Q: The target is a metallophosphoesterase from the Terrabacteria group, possibly one domain of a longer protein. Enzymes of this family typically use bound metal ions to cut phosphate esters. Its sequence is: MIYYISDTHFNDQKIFDKCKRPFESLDEMKETIIKKWNNKVKDTDIVYVLGDIGKDDDPSTIDIFKKLKGHKHLIVGNHDHDMIDAIKKSNVFESIKFIDLIIDGDYKVCVCHYPLMDWMEFNRDELLVYGHIHNKTEKNGYAYKLMKDYYKNLKAYNAGVDVIDFEPRTLKELMKFKEVNKDEPYIN
The binder is a 67-residue miniprotein, and the starting design reads: SYRRVMFYQLYLILDIFGMEPSEELDKIADKQADKLKEESKGHSPEQFHERLVELINEMAEEVYKLR

Modelled complex:
């Protein structure tokens, strides 16, 4: 089984507050994500982590990912760059890439931290899974609203924890989240 | 165009690494665009996409060495 998750931002108080994450503390969020992940993901499963995994330059993030089940692959986000060498040395992730094209069942899936507008310019049968823009409450939701509208009729799916309820999700689950939220108002 | 694709990816990579554009970095993207153009000859659509991803990640690694 292949799962997708992005923007955990473990121990990142700034993002926790900006996104109004629905926990009493960073530690409650961390323990909830670990519990949900390990209840769902088996050791033989694969997880694509689409970046922004923790606080800038905080090696404790690596210890958290060591507790998480499955074969993990990192797609680098803009808050990961100071930890790339430490992440590589830890061997917690089986691969570390900027972008990838994977096979998930009958689907070809492009994975990138950023919401790409023209990821393959030519292949309408490929799906995009992305992160970075969080939810409607981060920065007044400008980027979230813009990309939600742009992607309305495109095969692009947000895997940020703020959208998928803090749990790794299959591609079918991501599609379900998008369909359920299709008519959600931009301002809450 | 292949150049447009590679420069788009370069600027995302620069944003990830907190780097400013430069002529040296632009030359890396131009080199990768030339490789993409040459390698697209005779490739299936699937082979092309695999090569595109490889060239983008190769570019990211080269850019990272210049940090």
């Amino acid at each position: 089984m292949i799962y997708y998750i992005s923007d955990t931002h473990f121990n990142d108080q700034k993002i926790f507050d900006k996104c109004k994450r629905p926990f009493e503390s960073l530690d409650e969020m961390k323990e909830t994500i670990i519990k949900k992940w390990n209840n769902k993901v088996k050791d033989t499963d694969i997880v694509y982590v689409l970046g922004d995994i923790g606080k800038d330059d905080d090696p404790s993030t690596i210890d958290i990912f060591k507790k998480l089940k499955g074969h993990k692959h990192l797609i680098v986000g803009n808050h990961d760059h100071d930890m790339i060498d430490a992440i590589k040395k830890s061997n917690v992730f089986e691969s570390i890439k900027f972008i990838d094209l994977i096979i998930d069942g009958d689907y070809k899936v492009c994975v990138c931290h950023y919401p790409l507008m023209d990821w393959m310019e030519f292949n309408r049968d490929e799906l995009l899974v992305y992160g970075h823009i969080h939810n409607k409450t981060e920065k007044n939701g400008y980027a979230y609203k813009l990309m939600k509208d742009y992607y309305k009729n495109l095969k692009a799916y947000n895997a940020g924890v703020d959208v998928i309820d803090f749990e790794p999700r299959t591609l079918k689950e991501l599609m379900k989240f998008k369909e359920v939220n299709k008519d959600e108002p931009y301002i809450n | 165009s292949y150049r447009r694709v590679m420069f788009y990816q370069l600027y995302l990579i620069l944003d990830i690494f907190g780097m400013e554009p430069s002529e040296e970095l632009d030359k890396i993207a131009d080199k990768q665009a030339d490789k993409l153009k040459e390698e697209s000859k005779g490739h299936s659509p699937e082979q092309f996409h695999e090569r595109l991803v490889e060239l983008i990640n190769e570019m990211a690694e080269e850019v990272y060495k210049l940090r």
Where do they meet?

A: The target offers a mixed surface. Strand and loop residues K97, F98, I99, D100 and L101 lie near the loop residues Y114, L116, W119 and E126, with V76, G77 and N78 in another loop and H81, D82, I84 and D85 on a helix. The binder reaches them with helices 1 and 3. On helix 1, I13 touches F98 and I16 spans V76 to Y114; on helix 3, N57 hydrogen-bonds to the backbone of F98 and I99. Both the structures and the rankings here come from computer models, not from experiments.

Q: The starting design is the first reference. Trial 1 is the edit R4H, on helix 1, where R4 has no steady contact with the target. How does it rank?

A: About level with the reference, which stays as it is. H4 has no steady contact either, so the swap probably changes little that the target can feel.

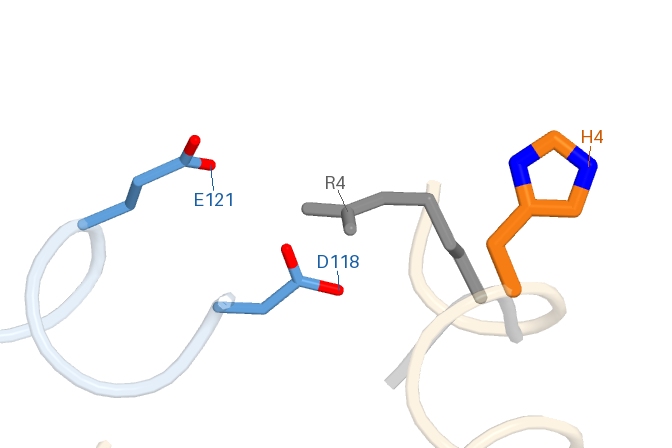
Close-up of R4H near target residues D118 and E121, with the old side chain in gray, the new one in orange and the target in blue. These views use one predicted model apiece and draw its polar contacts as dashes; a bond that most other predictions lack is treated as absent in the text.

Q: Trial 2 pairs I13F on helix 1 with F48N on helix 3. I13 rests against F98 of the target, while F48 has no steady contact. What happens?

A: The pair ranks lower, and the reference is kept. Neither new side chain gets a placement the model trusts. The larger ring at 13 may fit poorly, but two edits made together can't be told apart.

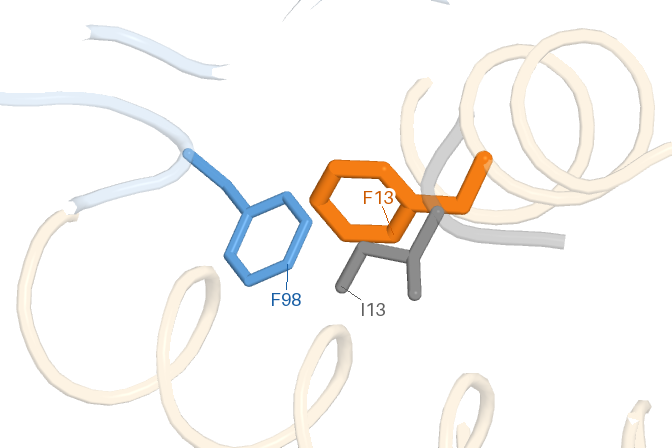
Close-up of I13F beside target residue F98.

Q: Trial 3 also has two edits, I13Q and H49F. I13 still touches F98; H49, on helix 3, lies against M120, F122, N123 and E126 and hydrogen-bonds to E126. Does this pair do better or worse?

A: Its predicted affinity is lower, so neither edit is carried forward. Again the new side chains lack a reliable placement. Q13 puts a polar group beside an aromatic ring and F49 cannot hydrogen-bond to E126 through its side chain; either could be to blame.

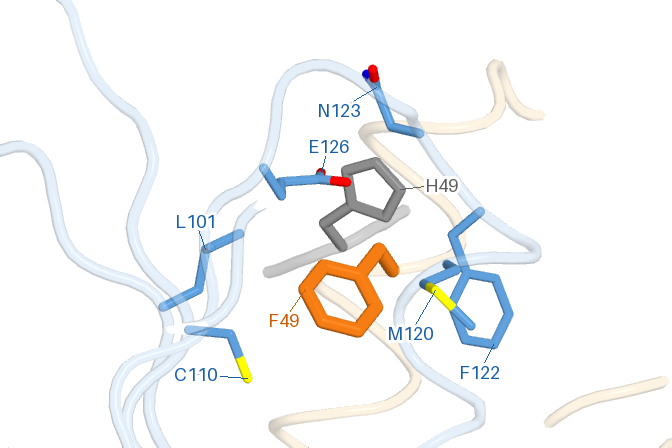
Close-up of H49F among target residues L101, C110, M120, F122, N123 and E126.

Q: Trial 4 is I13F alone, replacing the isoleucine that touches F98. Where does it land?

A: Far below the reference, which is unchanged. So phenylalanine at 13 is harmful in the predictions without any help from a second edit. F13 has no dependable pose; its bulk is the likely problem, since it is as greasy as the residue it replaces.

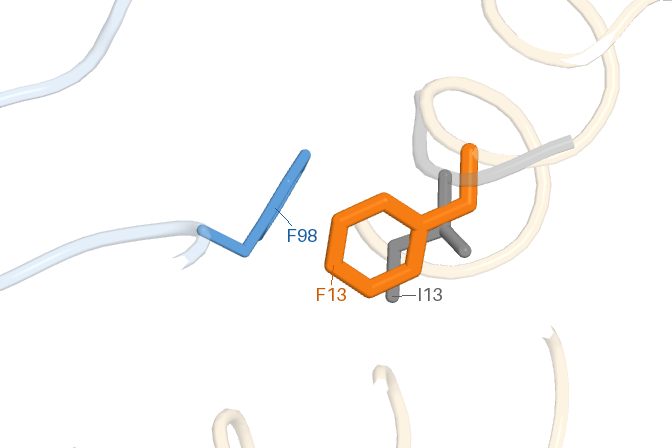
Close-up of I13F by target residue F98, with the variant laid onto the earlier design's pose.

Q: Trial 5 is D15E on helix 1. D15 hydrogen-bonds to the target's Y114, and glutamate keeps the charge on a longer side chain. Does the length matter?

A: Hardly: the edit ranks level with the reference, and D15 stays. E15 lies against Y114 without the hydrogen bond, and H49 loses its contacts with F122 and N123. Keeping an acid here may be enough to hold the ranking.

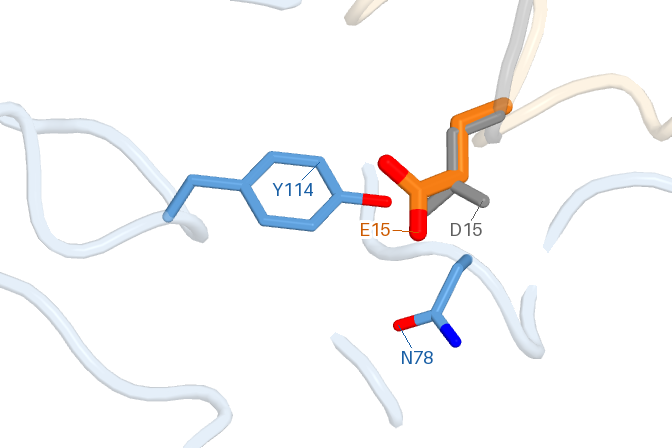
Close-up of D15E near target residues N78 and Y114.

Q: Trial 6 is F17A, on helix 1. F17 touches H81 and I84 on the target's helix. What does cutting it back to alanine do?

A: The modelled interaction gets weaker, and F17 is retained. A17 has no well-defined placement against the target, and a methyl group is probably too small to replace the ring's contact area.

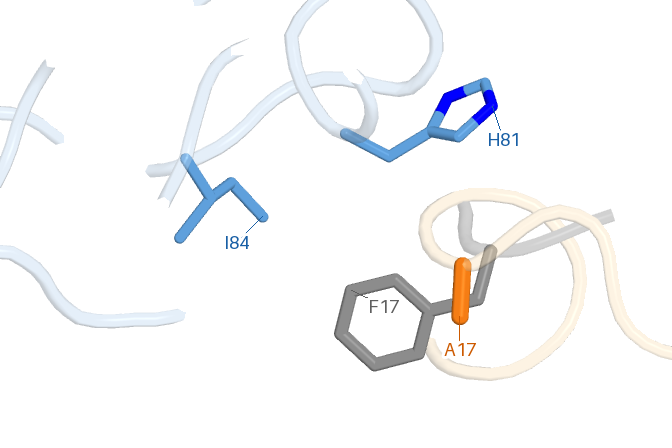
Close-up of F17A near target residues H81 and I84.

Q: Trial 7 is Y64F, on helix 3. Y64 touches I84 and hydrogen-bonds to D85, and the edit removes only the hydroxyl. Is that bond important?

A: Not by this ranking, which is essentially unchanged; the reference keeps Y64. F64 still touches I84 and now D85 as well, so the ring seems to do most of the work.

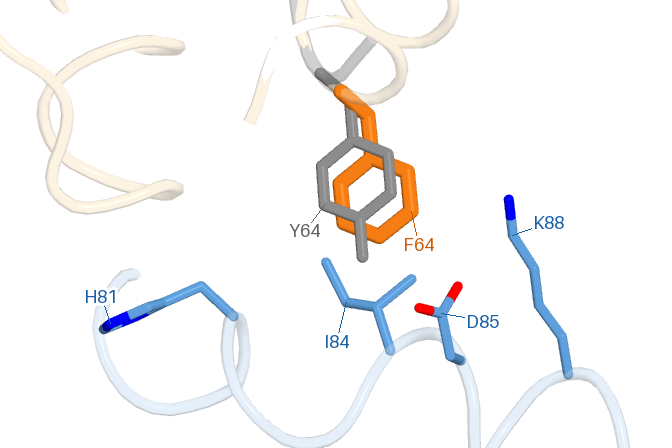
Close-up of Y64F near target residues H81, I84, D85 and K88.

Q: Trial 8 returns to position 4 with R4K, which keeps the positive charge. R4 still has no steady contact. Any difference?

A: No real one, and R4 remains. K4 finds no steady partner either. Y8 loses its touch on L116, yet the ranking holds, which suggests that position 4 has little influence here.

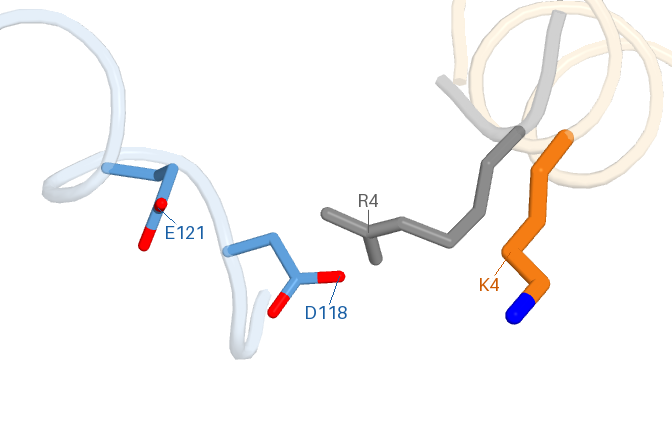
Close-up of R4K near target residues D118 and E121.

Q: Trial 9 combines H49R and L52E on helix 3. H49 touches M120, F122, N123 and E126, with a hydrogen bond to E126; L52 has no steady contact. What does the pair do?

A: It ranks far higher, and both edits enter the reference. R49 forms a salt bridge with E126 and hydrogen-bonds to the backbone of W119, while E52 sits near E121, a like charge. The arginine looks the likelier source of the gain, but no trial separates the two.

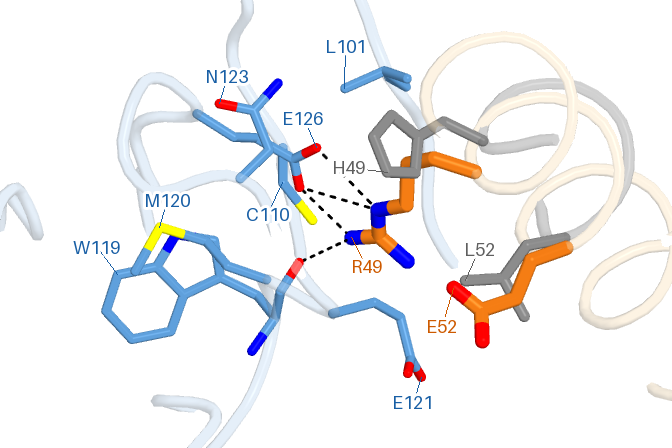
Close-up of H49R and L52E among target residues L101, C110, W119, M120, E121, N123 and E126.

Q: Trial 10 is I16L on helix 1. I16 touches V76, G77, N78, F98 and Y114, and its backbone hydrogen-bonds to H81. Can so small a reshaping matter?

A: It can: predicted affinity is higher, and L16 joins the reference. L16 keeps most of those contacts but loses N78, and its backbone bond moves to Y114. F17 gains contact with H81 as L12 loses F98. The contacts alone don't account for the gain; a better fit of leucine's shape is one possibility.

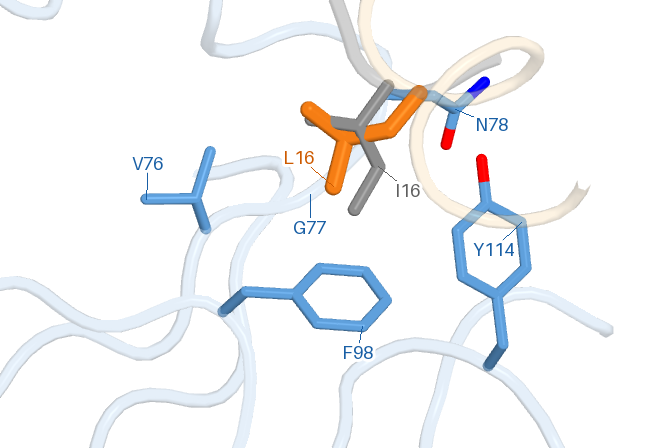
Close-up of I16L among target residues V76, G77, N78, F98 and Y114.

Q: Trial 11 is N57S, on helix 3. N57 touches K97 and I99, and its side chain hydrogen-bonds to the backbone of F98 and I99. Can serine stand in?

A: It cannot: the edit ranks far lower, and N57 stays. S57 only grazes K97 and I99 and makes neither hydrogen bond, probably because it is too short. V53 gains L101, but R4 loses a salt bridge with D118 that the reference had acquired.

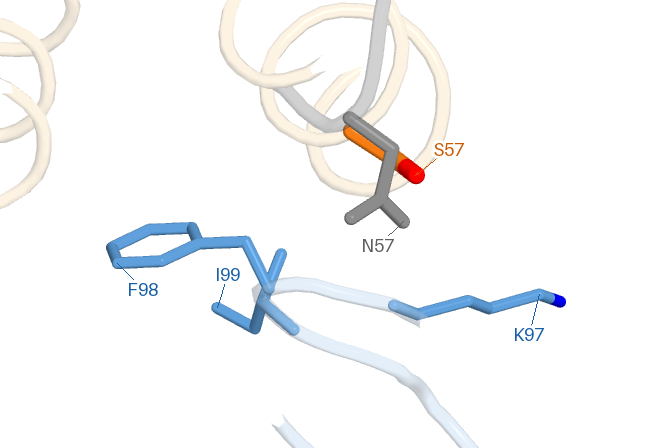
Close-up of N57S near target residues K97, F98 and I99.

Q: Trial 12 is N57E, at the same position and with the same contacts at stake. Glutamate is longer and negatively charged, with K97 nearby. Does that help?

A: The modelled interaction becomes much weaker, so asparagine is kept again. E57 has no trustworthy pose. Being near a lysine evidently doesn't make up for losing the amide, whose size and polarity seem to suit this spot.

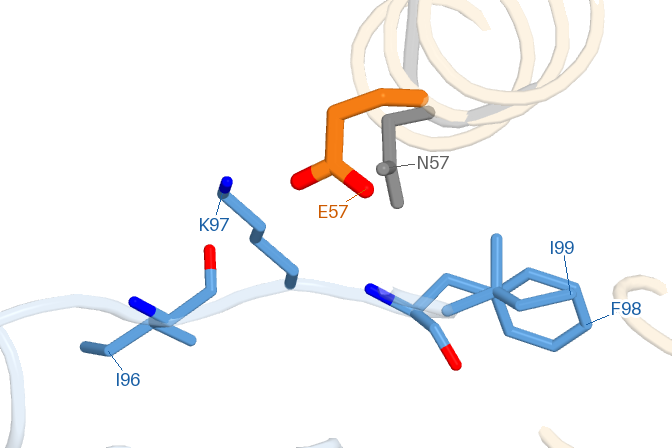
Close-up of N57E near target residues I96, K97, F98 and I99, with the variant laid onto the earlier design's pose.

Q: Trial 13 is E46Y, near the start of helix 3. E46 forms a salt bridge with the target's K108. What is the result of losing it?

A: The ranking barely moves, and E46 remains. Y46 touches N123 instead, a contact that may offset the lost salt bridge.

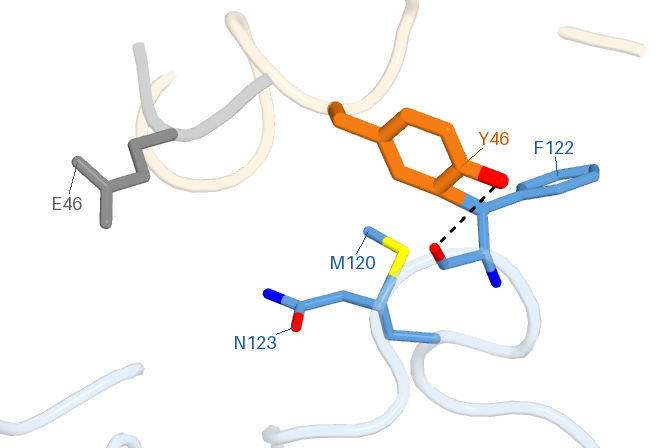
Close-up of E46Y near target residues M120, F122 and N123, with the old binder laid onto the new pose.

Q: Trial 14 is D15P, where D15 hydrogen-bonds to Y114. What does proline do within helix 1?

A: It sends the design far down the ranking, and D15 stays. P15 hardly meets Y114. L16 gains N78 but loses V76 and its backbone bond to Y114, and R49 loses its bond to the backbone of W119. Proline tends to disturb a helix, which may explain losses beyond its own position.

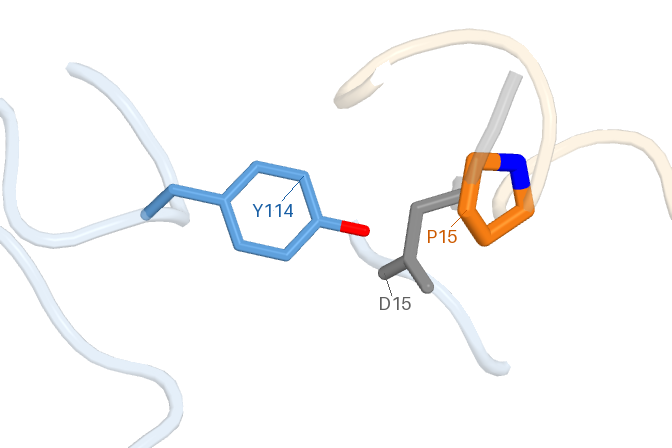
Close-up of D15P near target residue Y114.

Q: Trial 15 is E46P, again replacing the residue that bridges to K108. Does proline fare the same way here?

A: No, this one comes out even with the reference, which keeps E46. P46 has only a faint contact with N123; R49 gains L101 and F48 loses F122. Proline is often tolerated in a helix's first turn, a likely reason for the milder result.

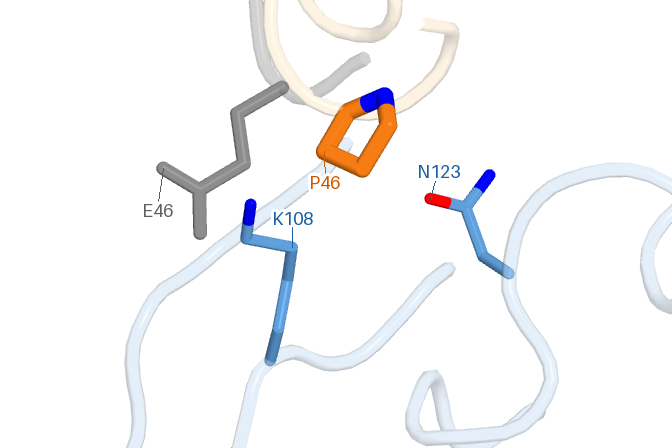
Close-up of E46P near target residues K108 and N123.

Q: Trial 16 is Q9Y on helix 1. Q9 makes only weak contact with F98, I99 and L116. What does an aromatic ring do there?

A: It ranks higher, and Y9 enters the reference. Y9 lies firmly against all three residues, and L16 regains N78, though R4 loses its salt bridge with D118. The ring's larger greasy surface probably suits this patch better than a polar amide.

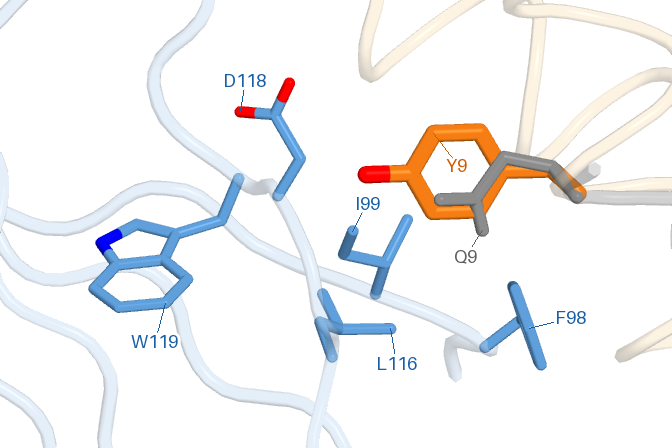
Close-up of Q9Y among target residues F98, I99, L116, D118 and W119.

Q: Trial 17 is L16I, restoring the original residue in the newer background. L16 touches V76, G77, N78, F98 and Y114, with a backbone hydrogen bond to Y114. Does isoleucine now serve as well?

A: It doesn't; predicted affinity drops, and L16 stays. I16 touches the same five residues, but its backbone bond returns to H81. L12 gains F98 and R67 gains H81, so the contact changes don't explain the loss. The preference for leucine does match trial 10.

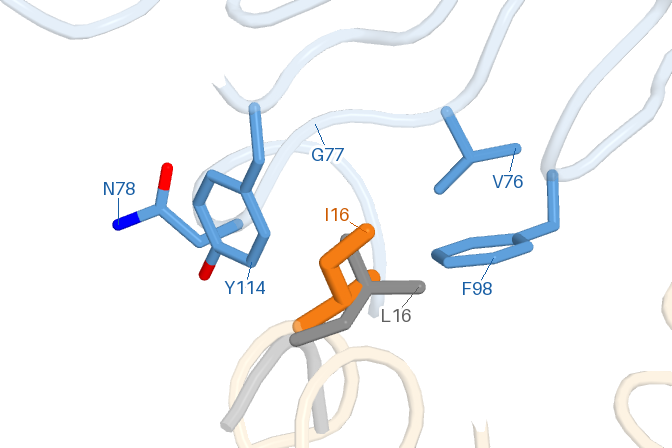
Close-up of L16I among target residues V76, G77, N78, F98 and Y114.

Q: Trial 18 is L12F on helix 1, where L12 touches Y114. Does a larger side chain help?

A: It makes no clear difference, so L12 is kept. F12 reaches F98 and L116 as well as Y114, and Y8 gains a hydrogen bond to the backbone of D118. R67 trades its bond to H81's side chain for one to H81's backbone. The added contacts bring no predicted benefit, and nothing in them says why.

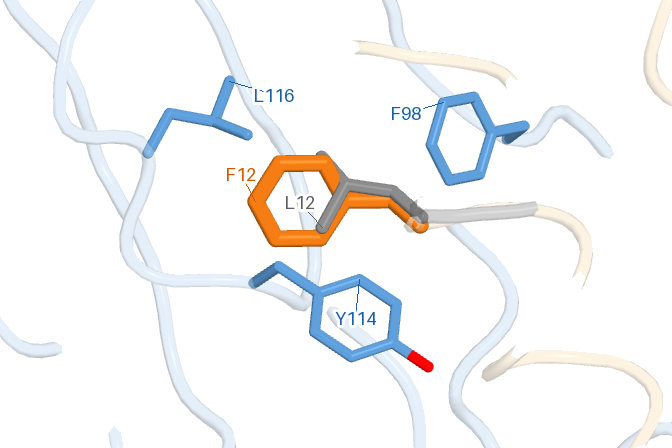
Close-up of L12F near target residues F98, Y114 and L116.

Q: Which design finishes on top?

A: The reference set in trial 16, which carries H49R, L52E, I16L and Q9Y and ranks far above the starting design. Whether it truly binds is unknown.
Its sequence is: SYRRVMFYYLYLILDLFGMEPSEELDKIADKQADKLKEESKGHSPEQFREREVELINEMAEEVYKLR

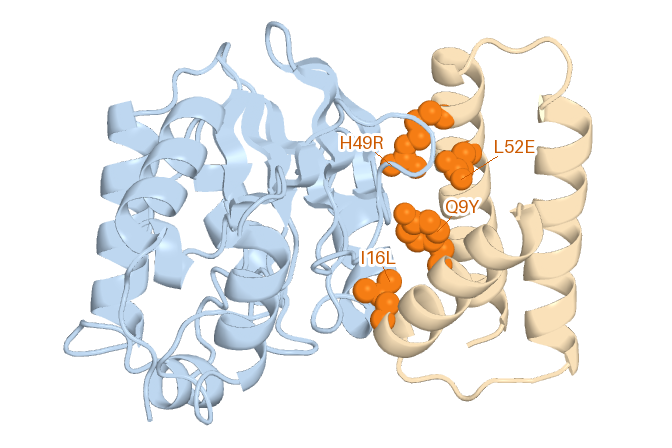
The whole final complex, with the target in pale blue, the binder in pale orange and the side chains that differ from the start as orange spheres.

Q: What, then, does this target want from a binder?

A: The predictions favor a greasy helix 1 centered on the target's F98. Position 9 favors tyrosine over glutamine, and 16 favors leucine over isoleucine in both backgrounds tried. Position 13 favors isoleucine: phenylalanine alone is very costly, while glutamine failed only alongside H49F. Position 17 wants more bulk than alanine, and 12 accepts leucine or phenylalanine.

On helix 3, N57 is the polar anchor, holding the backbone of F98 and I99; both serine and glutamate are very costly. Arginine at 49 is attractive because it can pair with E126, though its gain came together with L52E. Position 64 needs its ring more than its hydroxyl. V53, I56 and A60 add greasy contacts but were never varied.

Position 15 accepts either acid but not proline. Positions 4 and 46 tolerate every change tried, so they are poor places to look for large gains. Above all, the predictions advise against crowding position 13, breaking helix 1 at 15, or giving up the asparagine at 57.